# Fitting a nanobody to holo-[acyl-carrier-protein] synthase

How can a binder cover greasy side chains while satisfying the charges scattered among them? This site on holo-[acyl-carrier-protein] synthase, from a candidate division WOR-3 bacterium, mixes aromatic and aliphatic residues with arginine, lysine and glutamate. All structures and binding effects here are computed, and none has been measured in a laboratory.

Target sequence: MTLFKMISVGVDIVSVRRISFLIEKYGNRFLERVYSKRERNYCNGKKDPPICFAGKFAAKEAVIKALSLKNVSLKNIEILNSDGAPFVVVNGEVINGVSISVSHERDFAVAVCAFIKEV

Starting nanobody sequence: EVQLVESGGGLVQAGDSLRLSCTASGRTSGIKLWAWFRQAPGKEREFVSVILPFIGITDYADSVRGRFSISADSAKNTVYLQMNSLKPEDTAVYYCAVSNYLVGSTFFSPDDYDHWGQGTQVTVSS

Predicted structure:
Amino acid sequence: MTLFKMISVGVDIVSVRRISFLIEKYGNRFLERVYSKRERNYCNGKKDPPICFAGKFAAKEAVIKALSLKNVSLKNIEILNSDGAPFVVVNGEVINGVSISVSHERDFAVAVCAFIKEV
Amino acid sequence: EVQLVESGGGLVQAGDSLRLSCTASGRTSGIKLWAWFRQAPGKEREFVSVILPFIGITDYADSVRGRFSISADSAKNTVYLQMNSLKPEDTAVYYCAVSNYLVGSTFFSPDDYDHWGQGTQVTVSS
């Protein structure tokens, strides 16, 4: 049986200043609701953690859009790294067929998620 | 895209309570922030309250803290503003606003919000 292949794309942009504000004002109330322990450990090891957190937030949102996820907590959409390349875990399961790219500029992080599926 | 409709405004006496509602329709799944602003005649819109449902955070302007309470009903795409112990100074048009993005620097400026309702009048007499 031959099926069409379709590309689903999600994109999101996040202000680093907004993430910094959320961290400063709400601390772990914000961080623990949005990021897994693995993600928090990773970003807190970076030179500028708010930039890392902003990138992961944008990536989570891009994944939601590309996969059309419903009712999934942001904490349960993990953006993790292996050999410098990001990969996605949703509710504990590695998602195959997705590609994530994250770019940072001083004030913003932008993420794109591409997902190839058969229709 | 997103349409917002406020309701629940009216004329009340000082000390009374009112409950405002804001219902969103259209592409509502991406909403990150819900806020209430108010505008008295001849004044700028001022921040009243915000809720970030995705992390369960609420915040309030100092002038209403302890008297007003914001809550959300995600199933109905609706947020509420419970206004207790109303004062004449609370007289204003109350606006609901939302943003689909975490762009900007705070939640307290009208510039942080992408979509606005038409407003509902609240009048508090002495």
């Amino acid at each position: 049986m031959t099926l069409f292949k379709m590309i689903s794309v999600g994109v999101d942009i996040v202000s680093v200043r907004r993430i910094s504000f959320l961290i400063e004002k709400y601390g772990n109330r914000f961080l623990e609701r949005v990021y897994s322990k693995r993600e928090r450990n990773y970003c807190n090891g970076k030179k500028d953690p708010p930039i890392c957190f902003a990138g992961k937030f944008a990536a989570k949102e891009a994944v939601i859009k590309a996969l059309s996820l419903k009712n999934v907590s942001l904490k349960n959409i993990e953006i993790l790294n292996s050999d410098g390349a990001p990969f996605v875990v949703v509710n504990g399961e590695v998602i195959n067929g997705v590609s994530i790219s994250v770019s940072h500029e001083r004030d913003f992080a932008v993420a794109v998620c591409a997902f190839i599926k058969e229709v | 895209e997103v349409q917002l409709v406020e309701s629940g405004g009216g004329l009340v006496q000082a000390g009374d309570s009112l409950r405002l509602s804001c219902t969103a329709s259209g592409r509502t799944s991406g909403i990150k922030l819900w806020a209430w602003f108010r505008q008295a005649p001849g004044k700028e819109r001022e921040f009243v309250s915000v809720i970030l449902p995705f992390i369960g955070i609420t915040d309030y302007a100092d002038s209403v803290r302890g008297r007003f309470s914001i809550s959300a009903d995600s199933a109905k795409n609706t947020v509420y503003l419970q206004m207790n112990s109303l004062k004449p100074e609370d007289t204003a048009v109350y606006y609901c606003a939302v943003s689909n993005y975490l762009v900007g620097s705070t939640f307290f400026s009208p510039d942080d919000y992408d979509h606005w309702g038409q407003g509902t009048q609240v009048t508090v007499s002495s």

Numbering runs sequentially along each chain, without an antibody scheme. Changes are always in the binder, and the residues they contact are the target's. Each design is built on the running best, initially the starting nanobody, and compared with it.

## The CDR2 and CDR3 loops

Problem: Design 1 puts threonine in place of Ile55 in CDR2 and glutamate in place of Gly104 in CDR3. Ile55 rests against target Phe30 and Arg33, while Gly104's backbone hydrogen-bonds to Ser15. How does it fare?

Solution: It scores far below the start, with no reliable pose. Threonine may suit the greasy patch poorly, or glutamate may crowd a close backbone approach.

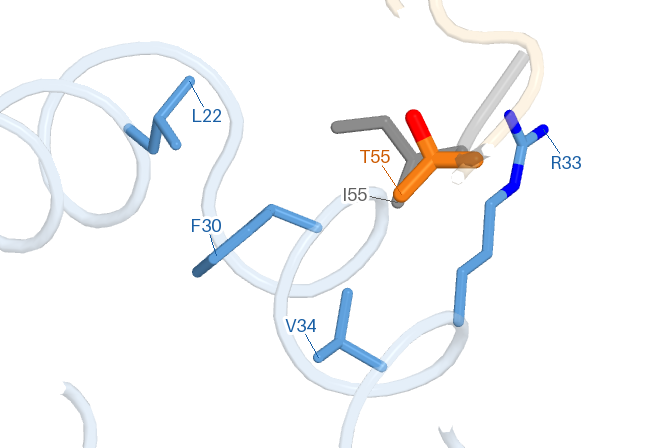
Threonine in place of Ile55 is shown near target Phe30 and Arg33, with the old side chain gray, the new one orange and target residues blue. Here and below, any dashes link polar atoms that lie close in one sampled model; the description keeps to bonds found in a majority of the models.

Problem: Design 2 has asparagine in place of Tyr101 and isoleucine in place of Leu102. Tyr101 only grazes the target; Leu102 contacts target Arg18 and Phe57 and pairs backbones with Ser15. What follows?

Solution: Predicted affinity decreases, and the placement is uncertain. Leucine's particular shape may matter, although the asparagine could also be responsible.

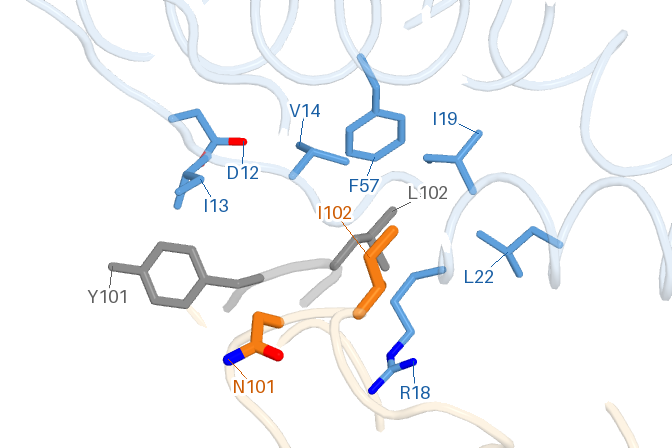
Asparagine at 101 and isoleucine at 102 appear with target Ile13, Arg18 and Phe57.

Problem: Design 3 tries tryptophan in place of Phe54, proline in place of Asp59 and histidine in place of Ser105. Phe54 lies against target Phe57 and Leu74, Asp59 bonds to Lys25 and Tyr26, and Ser105 skims Arg17, Arg18 and Phe21. What is the effect?

Solution: The predicted effect is strongly negative, and no dependable pose emerges. Proline cannot keep the salt bridge to target Lys25, and tryptophan may be too bulky.

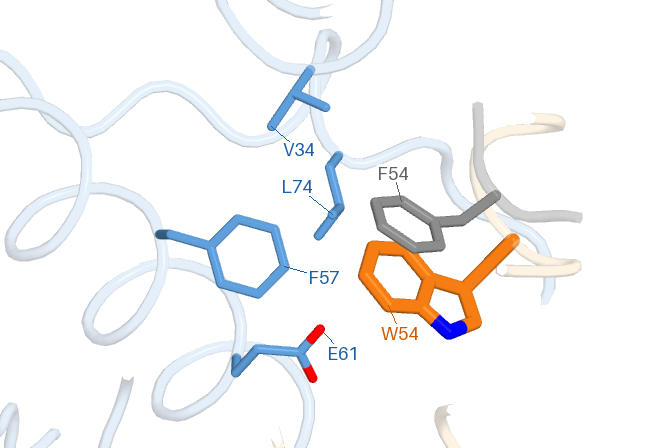
Tryptophan in place of Phe54 is drawn beside target Val34, Phe57 and Leu74.

## Around the target's helices

Problem: Design 4 carries valine in place of Ile55, which touches target Phe30 and Arg33, and tyrosine in place of Phe108, which touches target Phe21. Where does it land?

Solution: It comes out ahead in the prediction and becomes the running best. Valine preserves isoleucine's contacts, and tyrosine keeps target Phe21 while hydrogen-bonding to Lys25. That bond may help, though the changes are not tested separately and binder Phe107 loses contact with target Arg18 and Leu22.

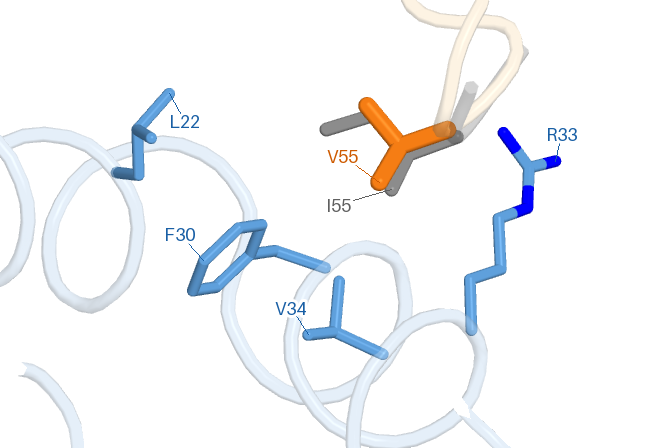
Valine in place of Ile55 sits near target Phe30 and Arg33.

Problem: Design 5 uses proline in place of Phe54, leucine in place of Val55 and serine in place of Thr106. The old residues contact, respectively, target Phe57 and Leu74, Phe30 and Arg33, and Arg18 and Phe21. How does it compare?

Solution: It scores below the running best. Leucine reaches target Phe30 and Phe57, and the backbone bond to Arg33 shifts to proline. Proline abandons target Leu74 and serine loses Phe21, so reduced hydrophobic coverage is a plausible cause.

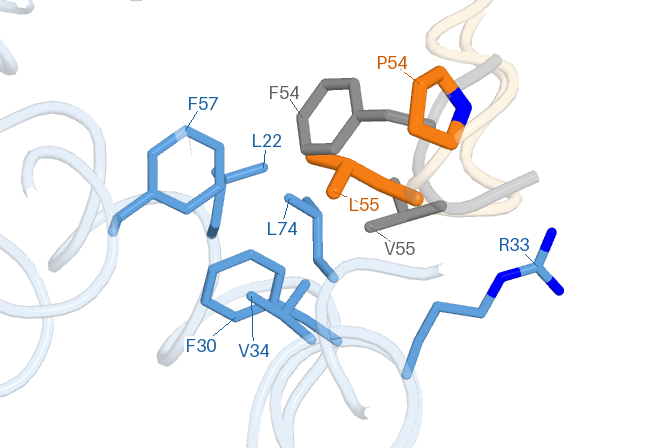
Proline at 54 and leucine at 55 are shown with target Phe30, Arg33, Phe57 and Leu74.

## CDR3 and the target's Arg18

Problem: Design 6 brings serine in place of Tyr101, threonine in place of Val103 and glutamate in place of Asp112. Tyr101 makes little contact, Val103 touches target Ile13 and bonds through its backbone to Arg18, and Asp112 forms a salt bridge with Arg18. What happens?

Solution: The design comes out behind in the prediction. Glutamate retains the bridge, and threonine still touches target Ile13, while the backbone bond to Arg18 moves to binder Gly104. A hydroxyl beside Ile13 may be unfavorable, and binder Tyr108 also loses its hydrogen bond.

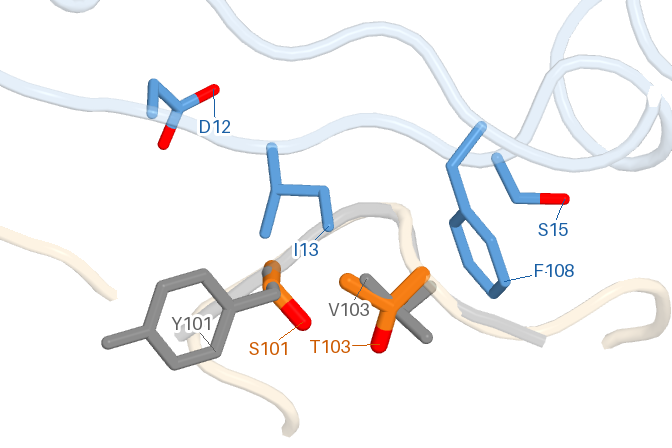
Serine at 101 and threonine at 103 appear beside target Asp12, Ile13 and Phe108.

Problem: Design 7 has threonine in place of Leu102, leucine in place of Gly104 and glycine in place of Asp112. The first two old residues bond to target Ser15 through their backbones, and the third pairs with Arg18. What is predicted?

Solution: Predicted affinity decreases sharply, leaving the pose unresolved. Glycine removes a counter-charge for target Arg18, and leucine may obstruct the approach to Ser15.

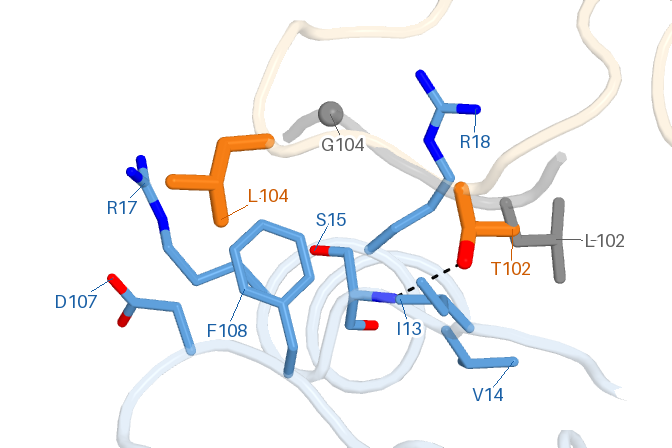
Threonine at 102 and leucine at 104 are drawn near target Ser15, Arg17 and Arg18.

Problem: Design 8 introduces serine in place of Gly104, serine in place of Thr106 and tyrosine in place of Phe107. The old residues meet target Ser15, Arg18 and Phe21, and Phe21 and Tyr26, respectively. How does it score?

Solution: It scores below the running best, despite new hydrogen bonds from Ser104 to target Arg18 and from Tyr107 to target Tyr26. The bond from position 104 to Ser15 disappears, as do contacts with target Ile13 and Phe57, suggesting that the loop is displaced.

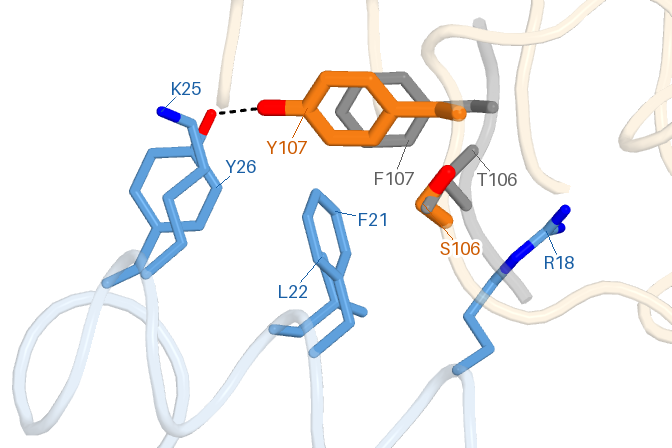
Serine at 106 and tyrosine at 107 are shown with target Arg18, Phe21 and Tyr26.

## The target's aromatic patch and neighboring arginines

Problem: Design 9 sets phenylalanine in place of Ile57 and tyrosine in place of Phe107. Both old residues touch target Tyr26, and Phe107 also meets Phe21. What results?

Solution: The predicted effect is heavily negative, with no trustworthy pose. Two enlarged side chains may compete for room around target Tyr26.

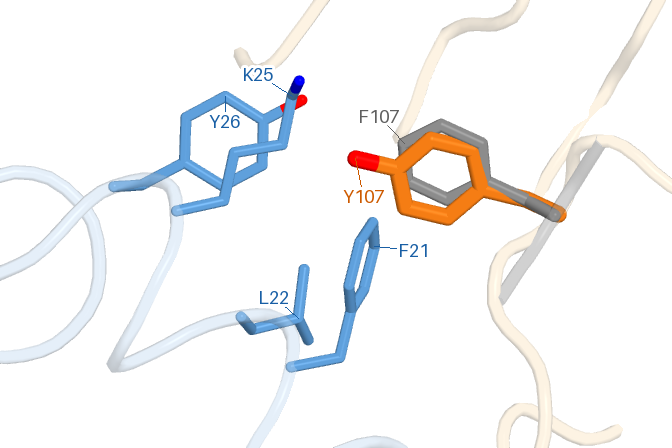
Tyrosine in place of Phe107, overlaid on the earlier design's pose, appears near target Phe21, Lys25 and Tyr26.

Problem: Design 10 combines leucine in place of Val55, beside target Phe30 and Arg33, with tyrosine in place of Asp112, the partner of target Arg18. Which way does it go?

Solution: It comes out far behind in the prediction, without a settled placement. Losing the acid is a likely cost, though leucine at 55 also features in design 5.

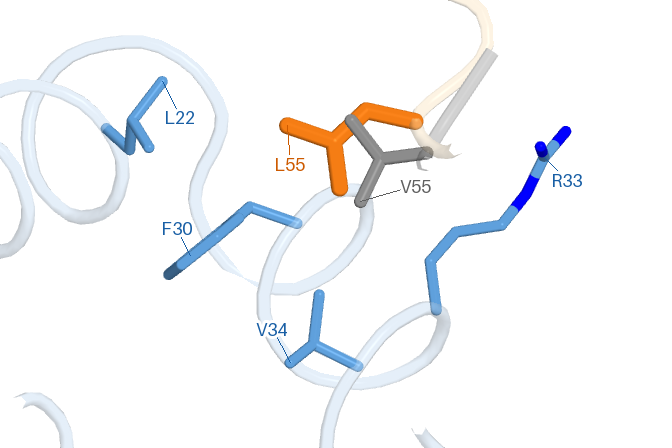
Leucine in place of Val55 is drawn with target Leu22, Phe30 and Arg33.

Problem: Design 11 takes leucine in place of Ile57, leucine in place of Val103 and aspartate in place of Ser105. Ile57 touches target Tyr26, Val103 meets Ile13 and Arg18, and Ser105 brushes Arg17 and its neighbors. How does it fare?

Solution: Predicted affinity increases, and all three changes join the running best. Leu57 spans target Tyr26, Arg29 and Phe30; Leu103 reaches target Ile13, Val14 and Phe108; Asp105 forms a salt bridge with Arg17. Broader hydrophobic contact and charge pairing probably both help, but their shares are unknown.

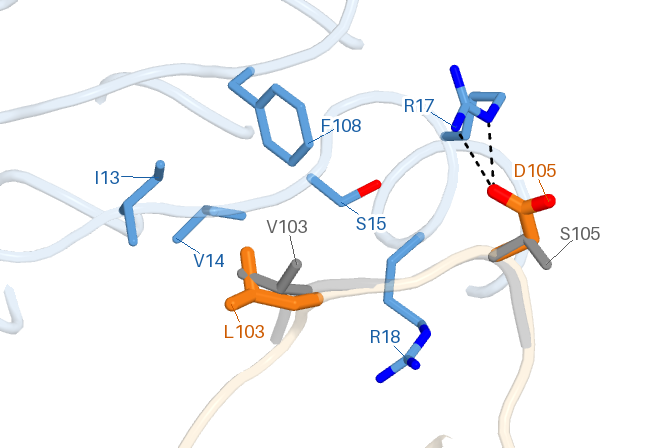
Leucine at 103 and aspartate at 105 appear with target Ile13, Val14, Arg17 and Phe108.

Problem: Design 12 has threonine in place of Pro53, alanine in place of Val55 and glutamate in place of Asp112. Pro53 has no steady contact, Val55 now meets target Arg33, and Asp112 pairs with Arg18. What is the effect?

Solution: It scores above the running best and replaces it. Each changed position keeps its contact pattern, while binder Gly56 gains a backbone bond to target Arg33 and Leu102 loses contact with Arg18. CDR2 may settle more comfortably, but the contacts explain little.

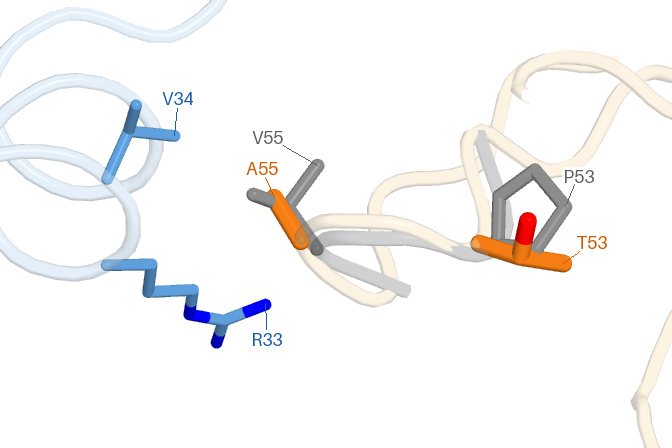
Threonine at 53 and alanine at 55 are shown near target Arg33 and Val34.

Problem: Design 13 places phenylalanine in place of Leu57 and lysine in place of Thr58. Leu57 covers target Tyr26, Arg29 and Phe30, and Thr58's backbone bonds to Tyr26. How does it compare?

Solution: Predicted affinity decreases greatly. The ring adds contact with target Arg33, but the backbone bonds from binder positions 56 and 58 vanish, and binder Lys32 approaches the like-charged target Lys65. The ring or the new lysine may shift CDR2.

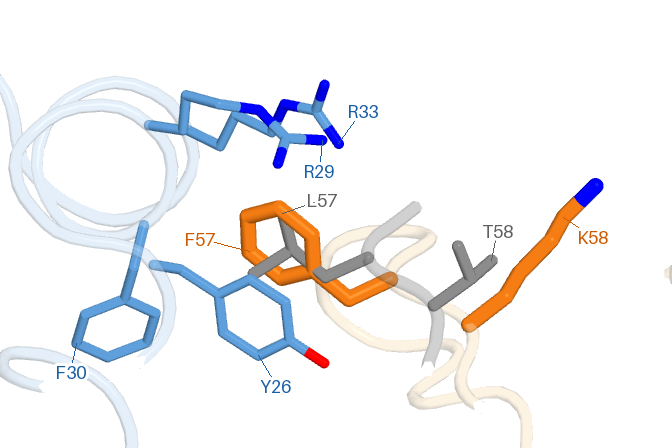
Phenylalanine at 57 and lysine at 58 are drawn with target Tyr26, Arg29, Phe30 and Arg33.

Problem: Design 14 tries tyrosine in place of Leu57, leucine in place of Gly104 and asparagine in place of Asp105. Leu57 lies along target Tyr26, Arg29 and Phe30, Gly104 bonds to Ser15 and Arg18, and Asp105 pairs with Arg17. What follows?

Solution: It scores far below the running best, and its pose is unreliable. Added bulk at 57 or 104 could interfere, and neutral asparagine cannot form the salt bridge.

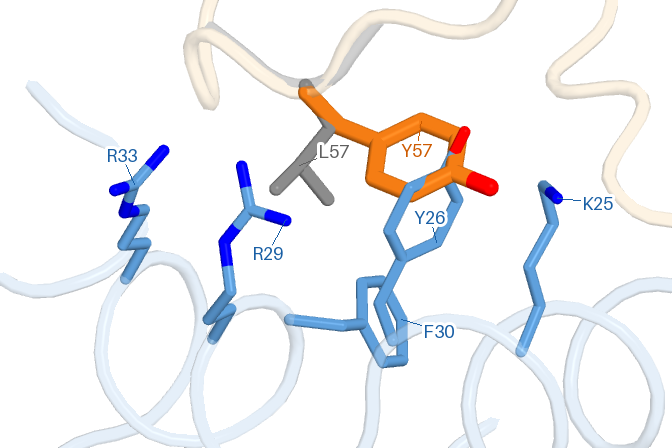
Tyrosine in place of Leu57, overlaid on the earlier design's pose, appears beside target Tyr26, Arg29 and Phe30.

Problem: Design 15 uses glutamine in place of Gly56, tryptophan in place of Leu102 and aspartate in place of Leu103. Gly56 bonds to target Arg33, Leu102 meets Ser15 and Phe57, and Leu103 covers Ile13, Val14 and Phe108. Where does it land?

Solution: It comes out far behind in the prediction. Glutamine keeps the backbone bond, but tryptophan trades target Ser15 and Phe57 for Arg18 and Leu22, and aspartate leaves the hydrophobic patch. CDR3 appears to lose its seating on the target's strand.

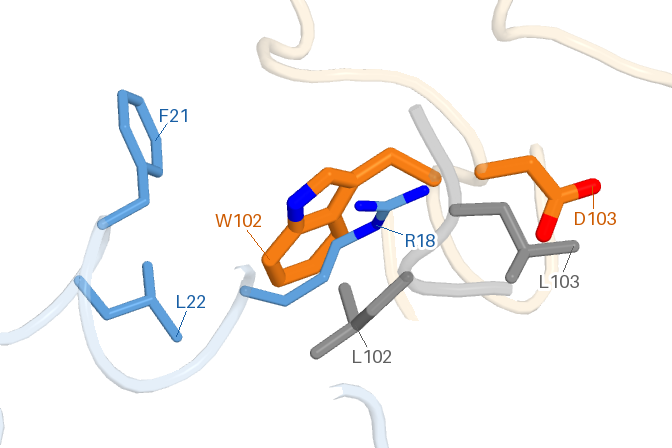
Tryptophan at 102 and aspartate at 103 are shown near target Arg18, Phe21 and Leu22, with the old binder overlaid on the new pose.

## The whole interface

Design 12 is the overall best, scoring far above the start with a confidently modelled interface. It differs from the start by Thr53, Ala55, Leu57, Leu103, Asp105, Tyr108 and Glu112.

Final nanobody sequence: EVQLVESGGGLVQAGDSLRLSCTASGRTSGIKLWAWFRQAPGKEREFVSVILTFAGLTDYADSVRGRFSISADSAKNTVYLQMNSLKPEDTAVYYCAVSNYLLGDTFYSPDEYDHWGQGTQVTVSS

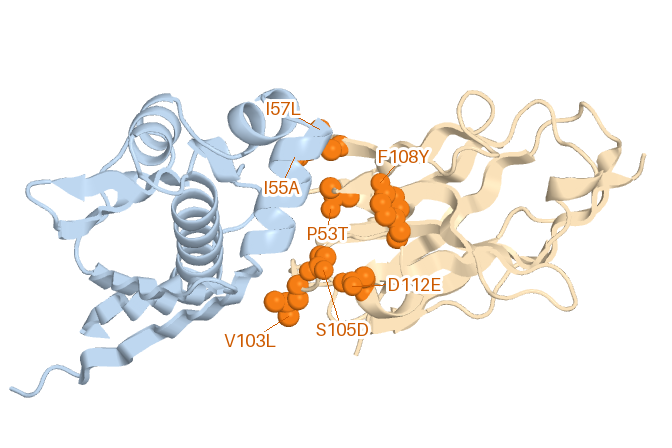
The final complex shows the target in pale blue, the binder in pale orange and the side chains that differ from the start as orange spheres.

In CDR2, the predictions favor phenylalanine at 54 against target Phe30, Val34, Phe57 and Leu74, a small nonpolar residue at 55, and leucine at 57. In CDR3, they favor leucines at 102 and 103, glycine at 104, and aromatic rings at 107 and 108 against target Phe21. Backbone bonds to target Ser15, Arg18, Tyr26 and Arg33 secure both loops.

The favored charges are complementary: binder acids at 59, 105 and 112 meet target Lys25, Arg17 and Arg18, while binder Lys32 in CDR1 meets target Glu61.

Because every design combines changes, advice on single positions remains an inference. The predictions favor avoiding aromatic rings at 57, any side chain at 104, polar residues at 103, replacements for Phe54 or Leu102, and removal of the acids that face the target's basic residues.